Design review of a nanobody against a DUF3562 domain protein

The target was a DUF3562 domain-containing protein from Mycobacteriaceae: MTGAKNNGRLTTVIALTEQQIIDQLTQRLADAHSDIEPALVAKVVYAQYARFEGLPIRDYVPLFVERNAAAELTKRTA

The starting binder was a 121-residue nanobody: EVQLVESGGGVVQPGGSLRLSCAASGFILSIAVSYWYRQAAGIERELIASITFDGDTRYVDSVKGRFTISRDNSENTMYLQMNSLRAEDTGLYYCAAAALEGGTLRFTRYWGQGTLVTVSS

This is the structural model for those sequences.
Amino acid sequence: MTGAKNNGRLTTVIALTEQQIIDQLTQRLADAHSDIEPALVAKVVYAQYARFEGLPIRDYVPLFVERNAAAELTKRTA
Amino acid sequence: EVQLVESGGGVVQPGGSLRLSCAASGFILSIAVSYWYRQAAGIERELIASITFDGDTRYVDSVKGRFTISRDNSENTMYLQMNSLRAEDTGLYYCAAAALEGGTLRFTRYWGQGTLVTVSS
Repeated sequence: MTGAKNNGRLTTVIALTEQQIIDQLTQRLADAHSDIEPALVAKVVYAQYARFEGLPIRDYVPLFVERNAAAELTKRTA
Repeated sequence: EVQLVESGGGVVQPGGSLRLSCAASGFILSIAVSYWYRQAAGIERELIASITFDGDTRYVDSVKGRFTISRDNSENTMYLQMNSLRAEDTGLYYCAAAALEGGTLRFTRYWGQGTLVTVSS
């Protein structure tokens, strides 16, 4: 967004999109839970991500998704 | 080729019911997150319901208790049962799904073309 201060310009060009952030955290969680099939990790992440579908304020969505998915994955390794 | 094809739209009186269908091909709905959106004339497309691969469903407040999202995995089809329809439910209804892109851990979103629902007295 070019109208907003520094969340828009060249910084925006190098900033990750929400989807890219979700993709990266998915890979981190898959690496951290090597005893769980990577596709299952991705499904757990997207189940949490889907809970935020349609919400207007999204700045913290990846933080909540990662925290909630990590908690769920830990329960599955028990 | 990935496709989502909606059907079941039509003209209905207030208080009536419709069942929308969304048939998927090129991917399996049971391993996707699936959604229904609607768009009234002149406004942005809005989420109305979602269903995850483990069957967890969510609804926006304006449709809770009236609409039910469901999935038939054997038919690779999801549904939206719409009851107690109101004039404000008029719009173009889209199904959407997020599914793993083959060989990756990335979910890609796919959209149908829409089916028209008109609620008029």

The site was a largely helical face of the target, where Ala39, Ala42, Tyr46, Ala47 and Ala50 offered packing surface among the charges of Lys43, Arg51 and the loop residue Glu53. Numbering runs sequentially along each chain and follows no antibody scheme. All structures and binding outcomes here were computed, not measured.

The first candidate put glutamate in place of Asp56, a CDR2 residue with no steady target contact. Against the starting design, the predicted advantage went to the candidate, which became the working design. Glu56 made no steady contact either, so the contacts left the gain unexplained.

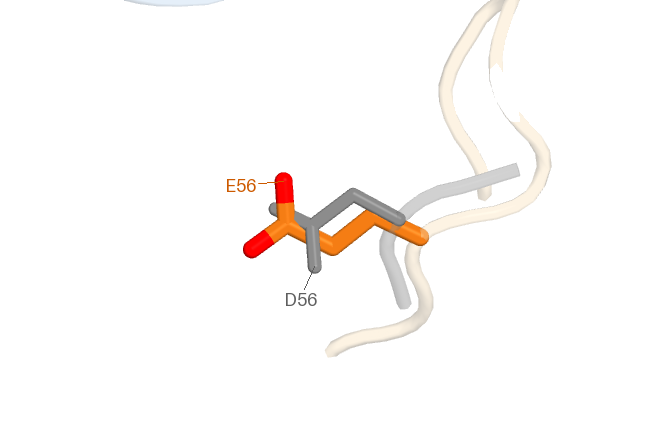
Glutamate (orange) in place of Asp56 (gray), with no target residue, blue in other close-ups, near enough to draw. Throughout, dashed lines are the polar contacts of just the one model drawn; a bond that most other predictions lack is treated as absent in the text.

Next came glutamine in place of Ile31 (CDR1), tyrosine in place of Phe53 (CDR2) and methionine in place of Phe107 (CDR3). On the target, the isoleucine had grazed Lys43, and both rings had rested on Lys43 and Tyr46. Predicted binding held steady, and the working design stood. Gln31 and Tyr53 hydrogen-bonded to target Lys43 and Arg76 respectively, while Met107 kept only target Tyr46, so gains and losses may have cancelled.

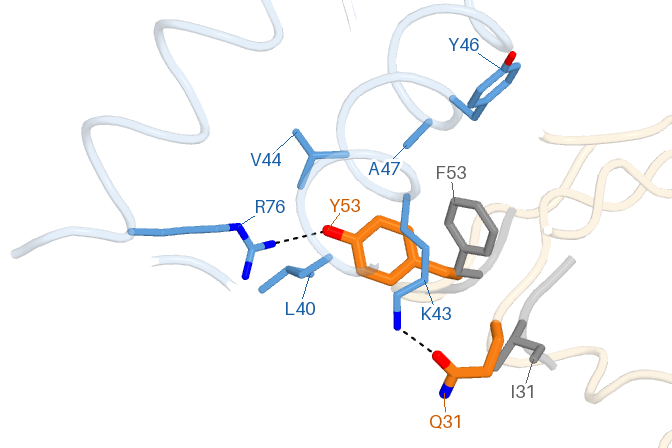
Tyrosine in place of Phe53 and glutamine in place of Ile31, with target Lys43, Tyr46 and Arg76.

Asparagine in place of Tyr35 (CDR1) came with phenylalanine in place of Leu105 and glycine in place of Arg109 (both CDR3). Tyr35 had lain against target Glu53, Arg109 had salt-bridged it, and Leu105 had covered target Thr26, Pro38 and Ala42. The set seemed to hurt modelled binding badly and was dropped. No reliable pose emerged, perhaps because Glu53 had lost these partners.

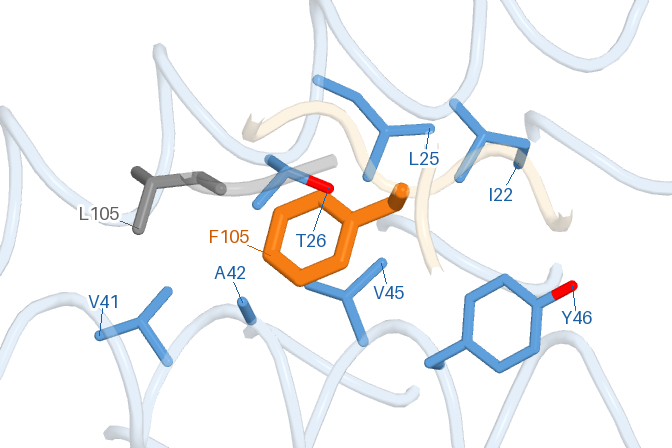
Phenylalanine in place of Leu105, overlaid on the earlier pose near target Thr26 and Ala42.

Another candidate had tyrosine in place of both Arg58 (CDR2) and Arg106 (CDR3), and glutamine in place of Arg109. Arg58 had sat against the like-charged target Arg51, while the others had paired with target Asp23 and Glu53. It was flagged as probably far looser in the prediction and set aside. It could not be placed with confidence, plausibly for want of those salt bridges.

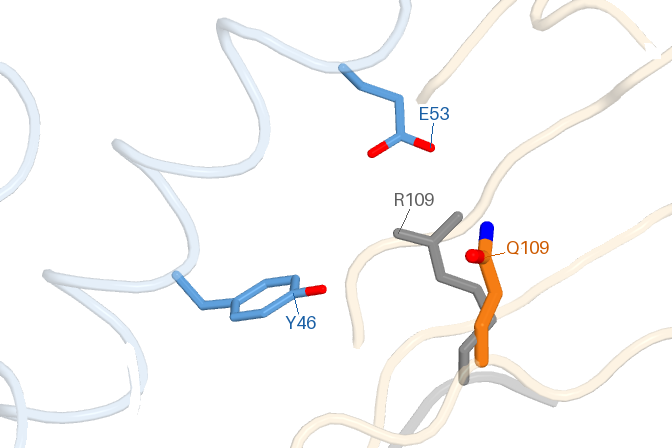
Glutamine in place of Arg109, overlaid on the earlier pose near target Tyr46 and Glu53.

Serine in place of Arg58, arginine in place of Leu105 and asparagine in place of Arg109 changed residues touching target Arg51, the Pro38 patch and Glu53. The working design kept a large predicted advantage. The candidate's pose was unresolved, but losing a salt bridge and putting charge on a mostly nonpolar patch could both have contributed.

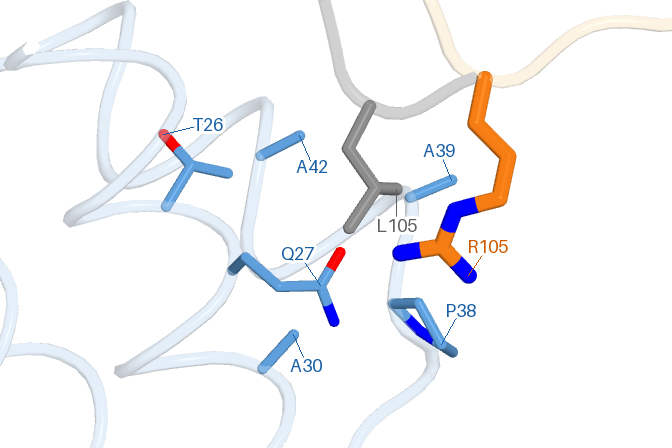
Arginine in place of Leu105, overlaid on the earlier pose near target Thr26, Pro38 and Ala42.

Isoleucine in place of Val33 (CDR1), which had touched target Tyr46 and Ala50, joined leucine in place of Tyr35 and glutamate in place of Arg58, the neighbours of target Glu53 and Arg51. Computed binding was much lower, and none was kept. No dependable pose remained to show why.

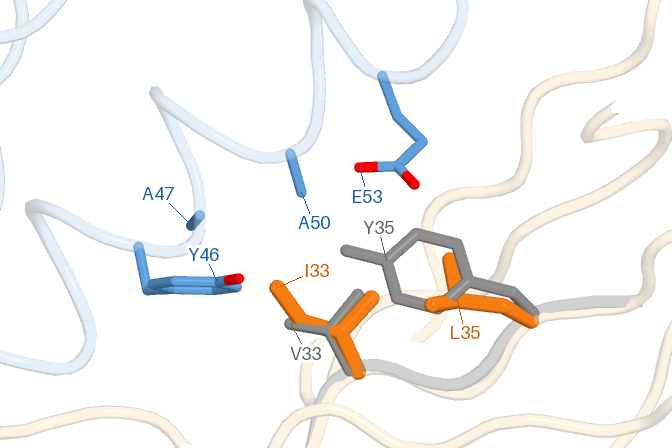
Isoleucine in place of Val33 and leucine in place of Tyr35, overlaid on the earlier pose near target Tyr46, Ala50 and Glu53.

Histidine in place of Tyr35, valine in place of Leu100 (CDR3) and glycine in place of Leu105 altered contacts with target Glu53, Ala39 and the Pro38 patch. This appeared to damage predicted binding severely and was discarded. The pose was uncertain, and the smaller side chains may have buried too little surface.

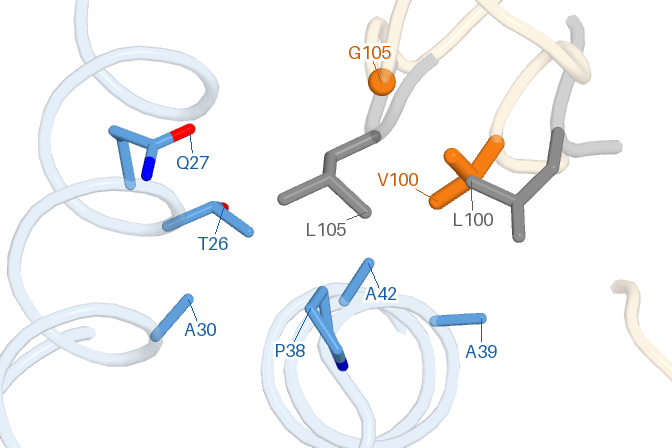
Glycine in place of Leu105 and valine in place of Leu100, with target Pro38, Ala39 and Ala42.

Aspartate in place of Ser30 (CDR1) came with threonine in place of Ala98 and arginine in place of Gly102 (both CDR3). Only Ala98 had steadily touched the target, at Tyr46. Flagged as probably tighter in the prediction, this became the working design. Asp30 salt-bridged target Lys43, Thr98 stayed against Tyr46, and Arg102 found no steady partner. The new charge pair may have helped, though surrounding packing also shifted.

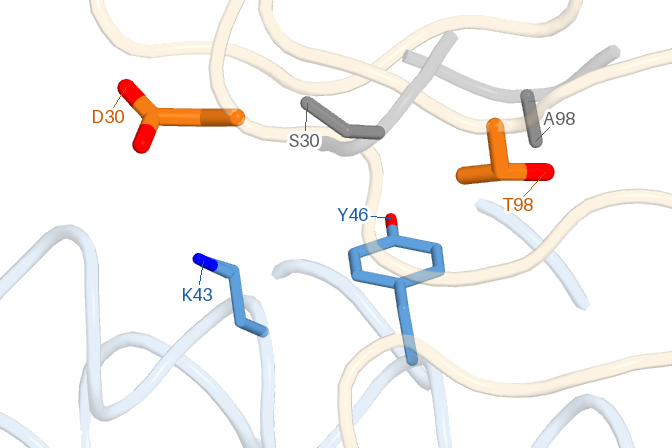
Threonine in place of Ala98 and aspartate in place of Ser30, with target Lys43 and Tyr46.

Aspartate in place of Leu29 and valine in place of Ala32 (both CDR1) accompanied asparagine in place of Glu101 (CDR3). Ala32 had rested on target Lys43, and the others had lacked steady contacts. The predicted advantage went to the candidate, and all three were carried forward. Val32 spanned target Lys43 and Tyr46, and Thr98 gained a hydrogen bond to that tyrosine. Asp29 and Asn101 stayed clear of the target, suggesting that a closer fit around Tyr46 mattered.

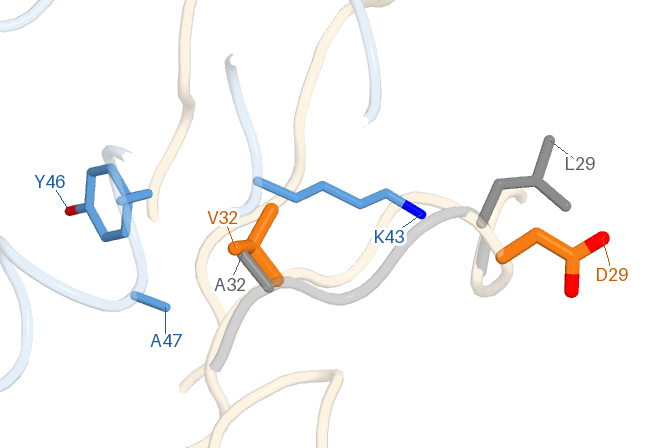
Valine in place of Ala32 and aspartate in place of Leu29, with target Lys43, Tyr46 and Ala47.

Asparagine in place of Arg58, beside target Arg51, was tried with valine in place of Ala99 and arginine in place of Gly103, CDR3 positions without steady contacts. Expected binding was about level, so the working design stayed. None of the new residues engaged the target, and Thr98 lost its hydrogen bond, possibly offsetting any relief of charge repulsion.

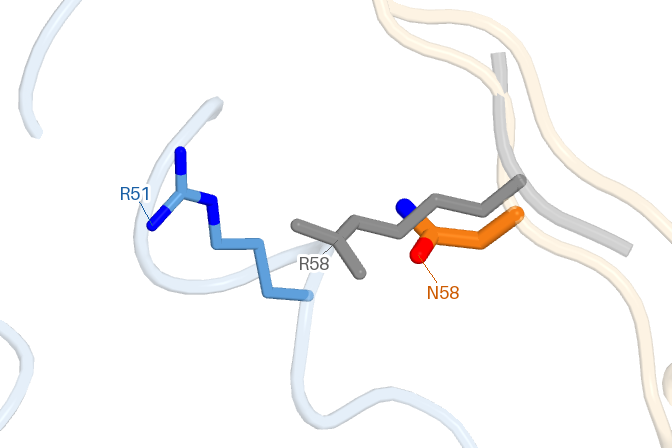
Asparagine in place of Arg58, with target Arg51.

Then came glutamine in place of Phe53, tyrosine in place of Leu105 and asparagine in place of Arg109. Phe53 had covered target Leu40, Lys43, Val44 and Ala47, Leu105 had met target Pro38, and Arg109 had bonded to target Tyr46 and Glu53. The set seemed to hurt modelled binding greatly and was dropped. The nanobody docked differently, with Gln53 free, Tyr105 at target Arg51 and Asn109 on target Leu55 and Ile57, suggesting that the original anchoring was gone.

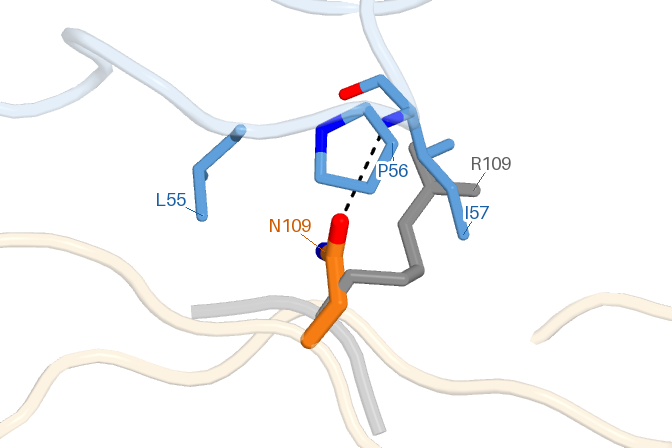
Asparagine in place of Arg109, with the old binder overlaid on the new pose near target Leu55, Pro56 and Ile57.

Alanine in place of Thr98 singly reverted a residue that had packed against and hydrogen-bonded to target Tyr46. It was flagged as probably looser in the prediction, and threonine stayed. Ala98 kept the packing without the bond, so the hydroxyl probably contributed, although threonine's extra bulk may also have counted.

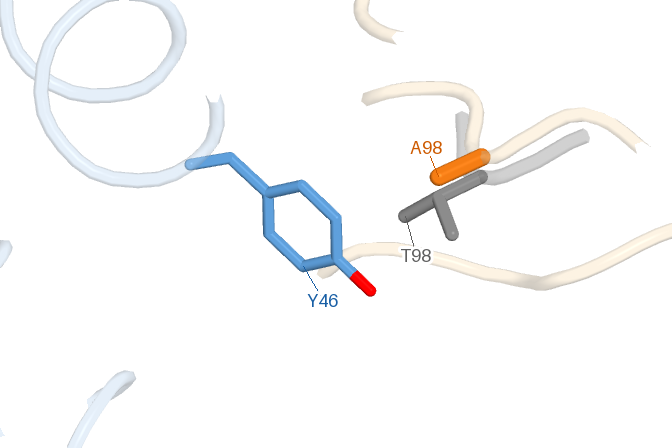
Alanine in place of Thr98, with target Tyr46.

Glycine in place of Tyr35, leucine in place of Thr52 (CDR2) and tyrosine in place of Phe107 changed residues lying, in turn, on target Glu53, Ala47, and Ala42 with Tyr46. The working design held a wide predicted advantage. Tyr107 hydrogen-bonded to target Thr26 and the Ala42 backbone, but Gly35 lost contact and Leu52 only brushed the helix. The lost packing may have outweighed the new bonds.

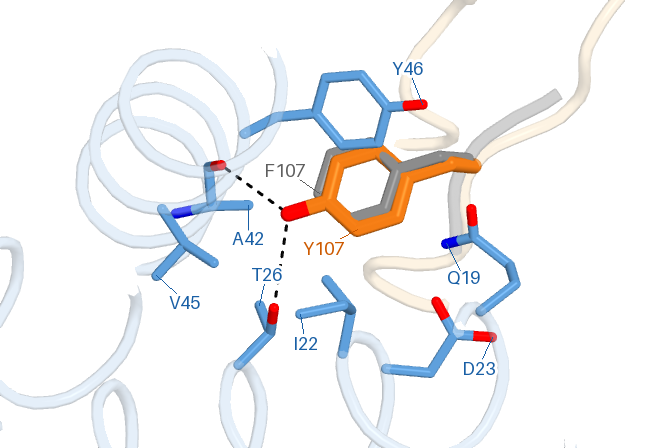
Tyrosine in place of Phe107, with target Thr26, Ala42 and Tyr46.

Aspartate in place of Glu56 came with arginine in place of both Thr98 and Gly103. Glu56 by then salt-bridged target Arg51, Thr98 bonded to target Tyr46, and Gly103 had no steady partner. Predicted binding was far lower, and the set was rejected. Asp56 lost the bridge, perhaps being too short, Arg98 traded the Tyr46 bond for one to target Gln19, and Arg103 stayed free.

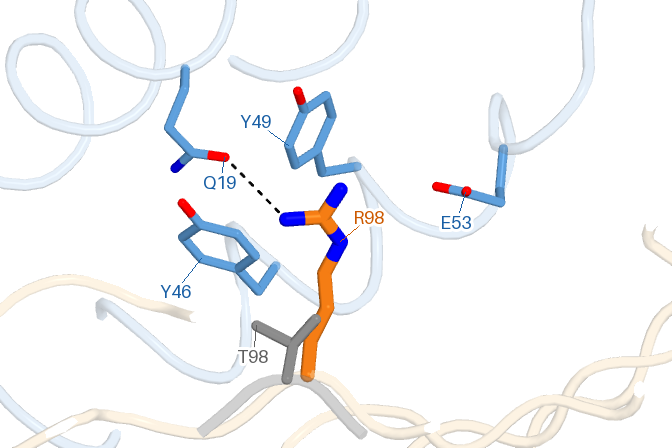
Arginine in place of Thr98, with target Gln19 and Tyr46.

Asparagine in place of Tyr35, threonine in place of Leu100 and tyrosine in place of Arg102 followed. Tyr35 had touched target Glu53, Leu100 had covered target Ala39, Ala42 and Lys43, and Arg102 had lain on Ala39 near that lysine's like charge. Computed binding appeared to suffer heavily, and none was retained. Asn35 and Thr100 only skimmed the target and Tyr102 made no steady contact, pointing to lost packing as a likely cause.

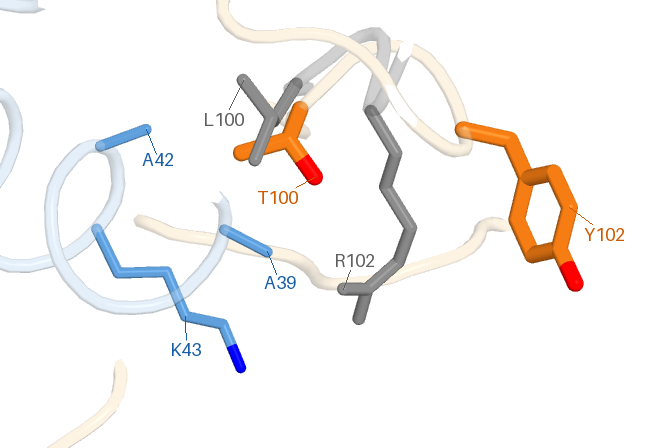
Threonine in place of Leu100 and tyrosine in place of Arg102, with target Ala39, Ala42 and Lys43.

Isoleucine in place of Val32, arginine in place of Glu56 and alanine in place of Thr98 altered the packing on target Lys43 and Tyr46, the bridge to target Arg51 and the bond to Tyr46. The candidate was flagged as probably much looser in the prediction and dropped. Ile32 kept valine's contacts, Arg56 paired with target Glu72 instead, and Ala98 lacked the bond. Alanine alone had cost less, so the other substitutions probably added to the loss.

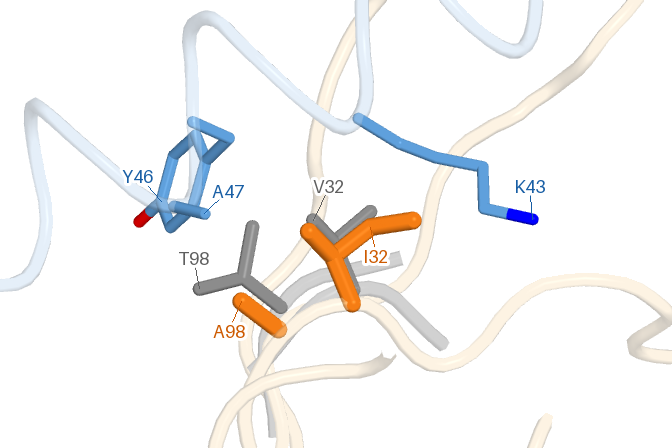
Isoleucine in place of Val32 and alanine in place of Thr98, with target Lys43, Tyr46 and Ala47.

Tyrosine in place of Val33 was tried alone, where valine had nestled against target Tyr46 and Ala50. The predicted advantage stayed with the working design. Tyr33 touched the same residues, but Arg109 lost its hydrogen bond to target Tyr46, possibly through crowding by the larger ring.

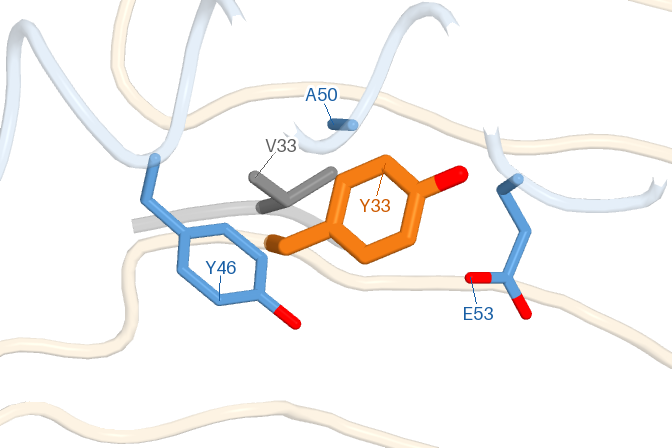
Tyrosine in place of Val33, with target Tyr46, Ala50 and Glu53.

Glutamine in place of Phe53, tyrosine in place of Arg58 and histidine in place of Leu105 changed contacts with the target's Leu40 to Ala47 patch, Arg51 and Pro38. Predicted binding was lower, and the working design stood. In an altered pose, Tyr58 bonded to the backbone of target Ala50, His105 met target Gln27 and Pro38, and Gln53 was disengaged. Both candidates with Gln53 had shifted, suggesting that a ring there helped set the orientation.

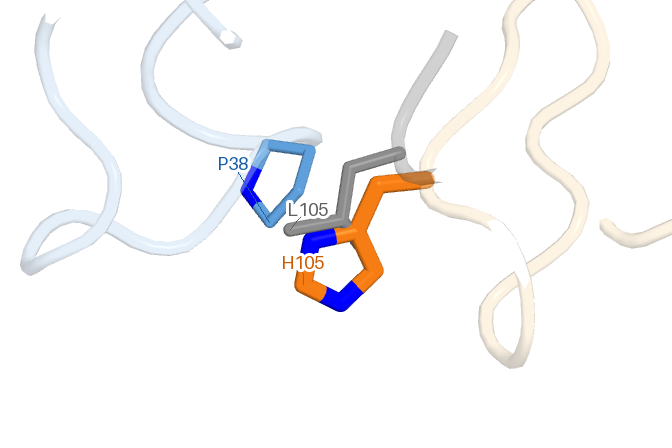
Histidine in place of Leu105, with the old binder overlaid on the new pose near target Pro38.

The best design overall carried Asp29, Asp30, Val32, Glu56, Thr98, Asn101 and Arg102. It was predicted to bind far better than the start, with moderate confidence in its interface.

Its sequence was: EVQLVESGGGVVQPGGSLRLSCAASGFIDDIVVSYWYRQAAGIERELIASITFDGETRYVDSVKGRFTISRDNSENTMYLQMNSLRAEDTGLYYCAATALNRGTLRFTRYWGQGTLVTVSS

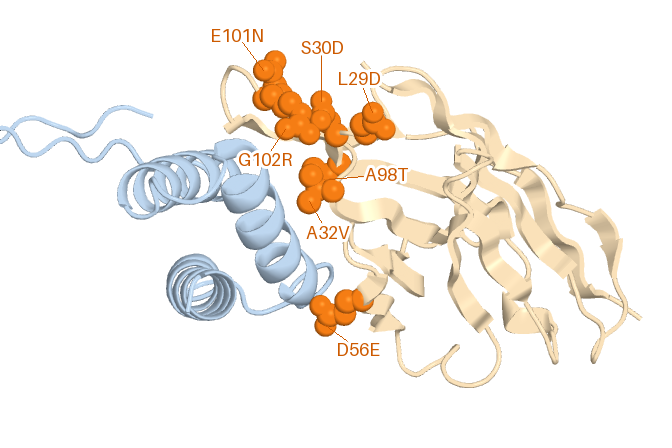
The final complex, with the target pale blue, the binder pale orange and side chains differing from the start as orange spheres.

The predictions favored a binder that surrounded target Tyr46 with compact side chains, valine at 32 and 33 and a hydrogen-bonding threonine at 98. They also favored glutamate at 56, which ended within reach of target Arg51. Single substitutions supported the choices at 33, 56 and 98. Evidence from combined substitutions was less direct, but pointed to Tyr35 and Arg109 at target Glu53, an aromatic residue at binder position 53 over the helix, and nonpolar bulk at 100, 105 and 107 along the target's Pro38 to Tyr46 stretch. Arg58 appeared replaceable. The changes to avoid, as modelled, were enlarging Val33 to a ring, trading nonpolar packing for polar side chains, and replacing Tyr35 or Arg109, which always accompanied a large predicted loss.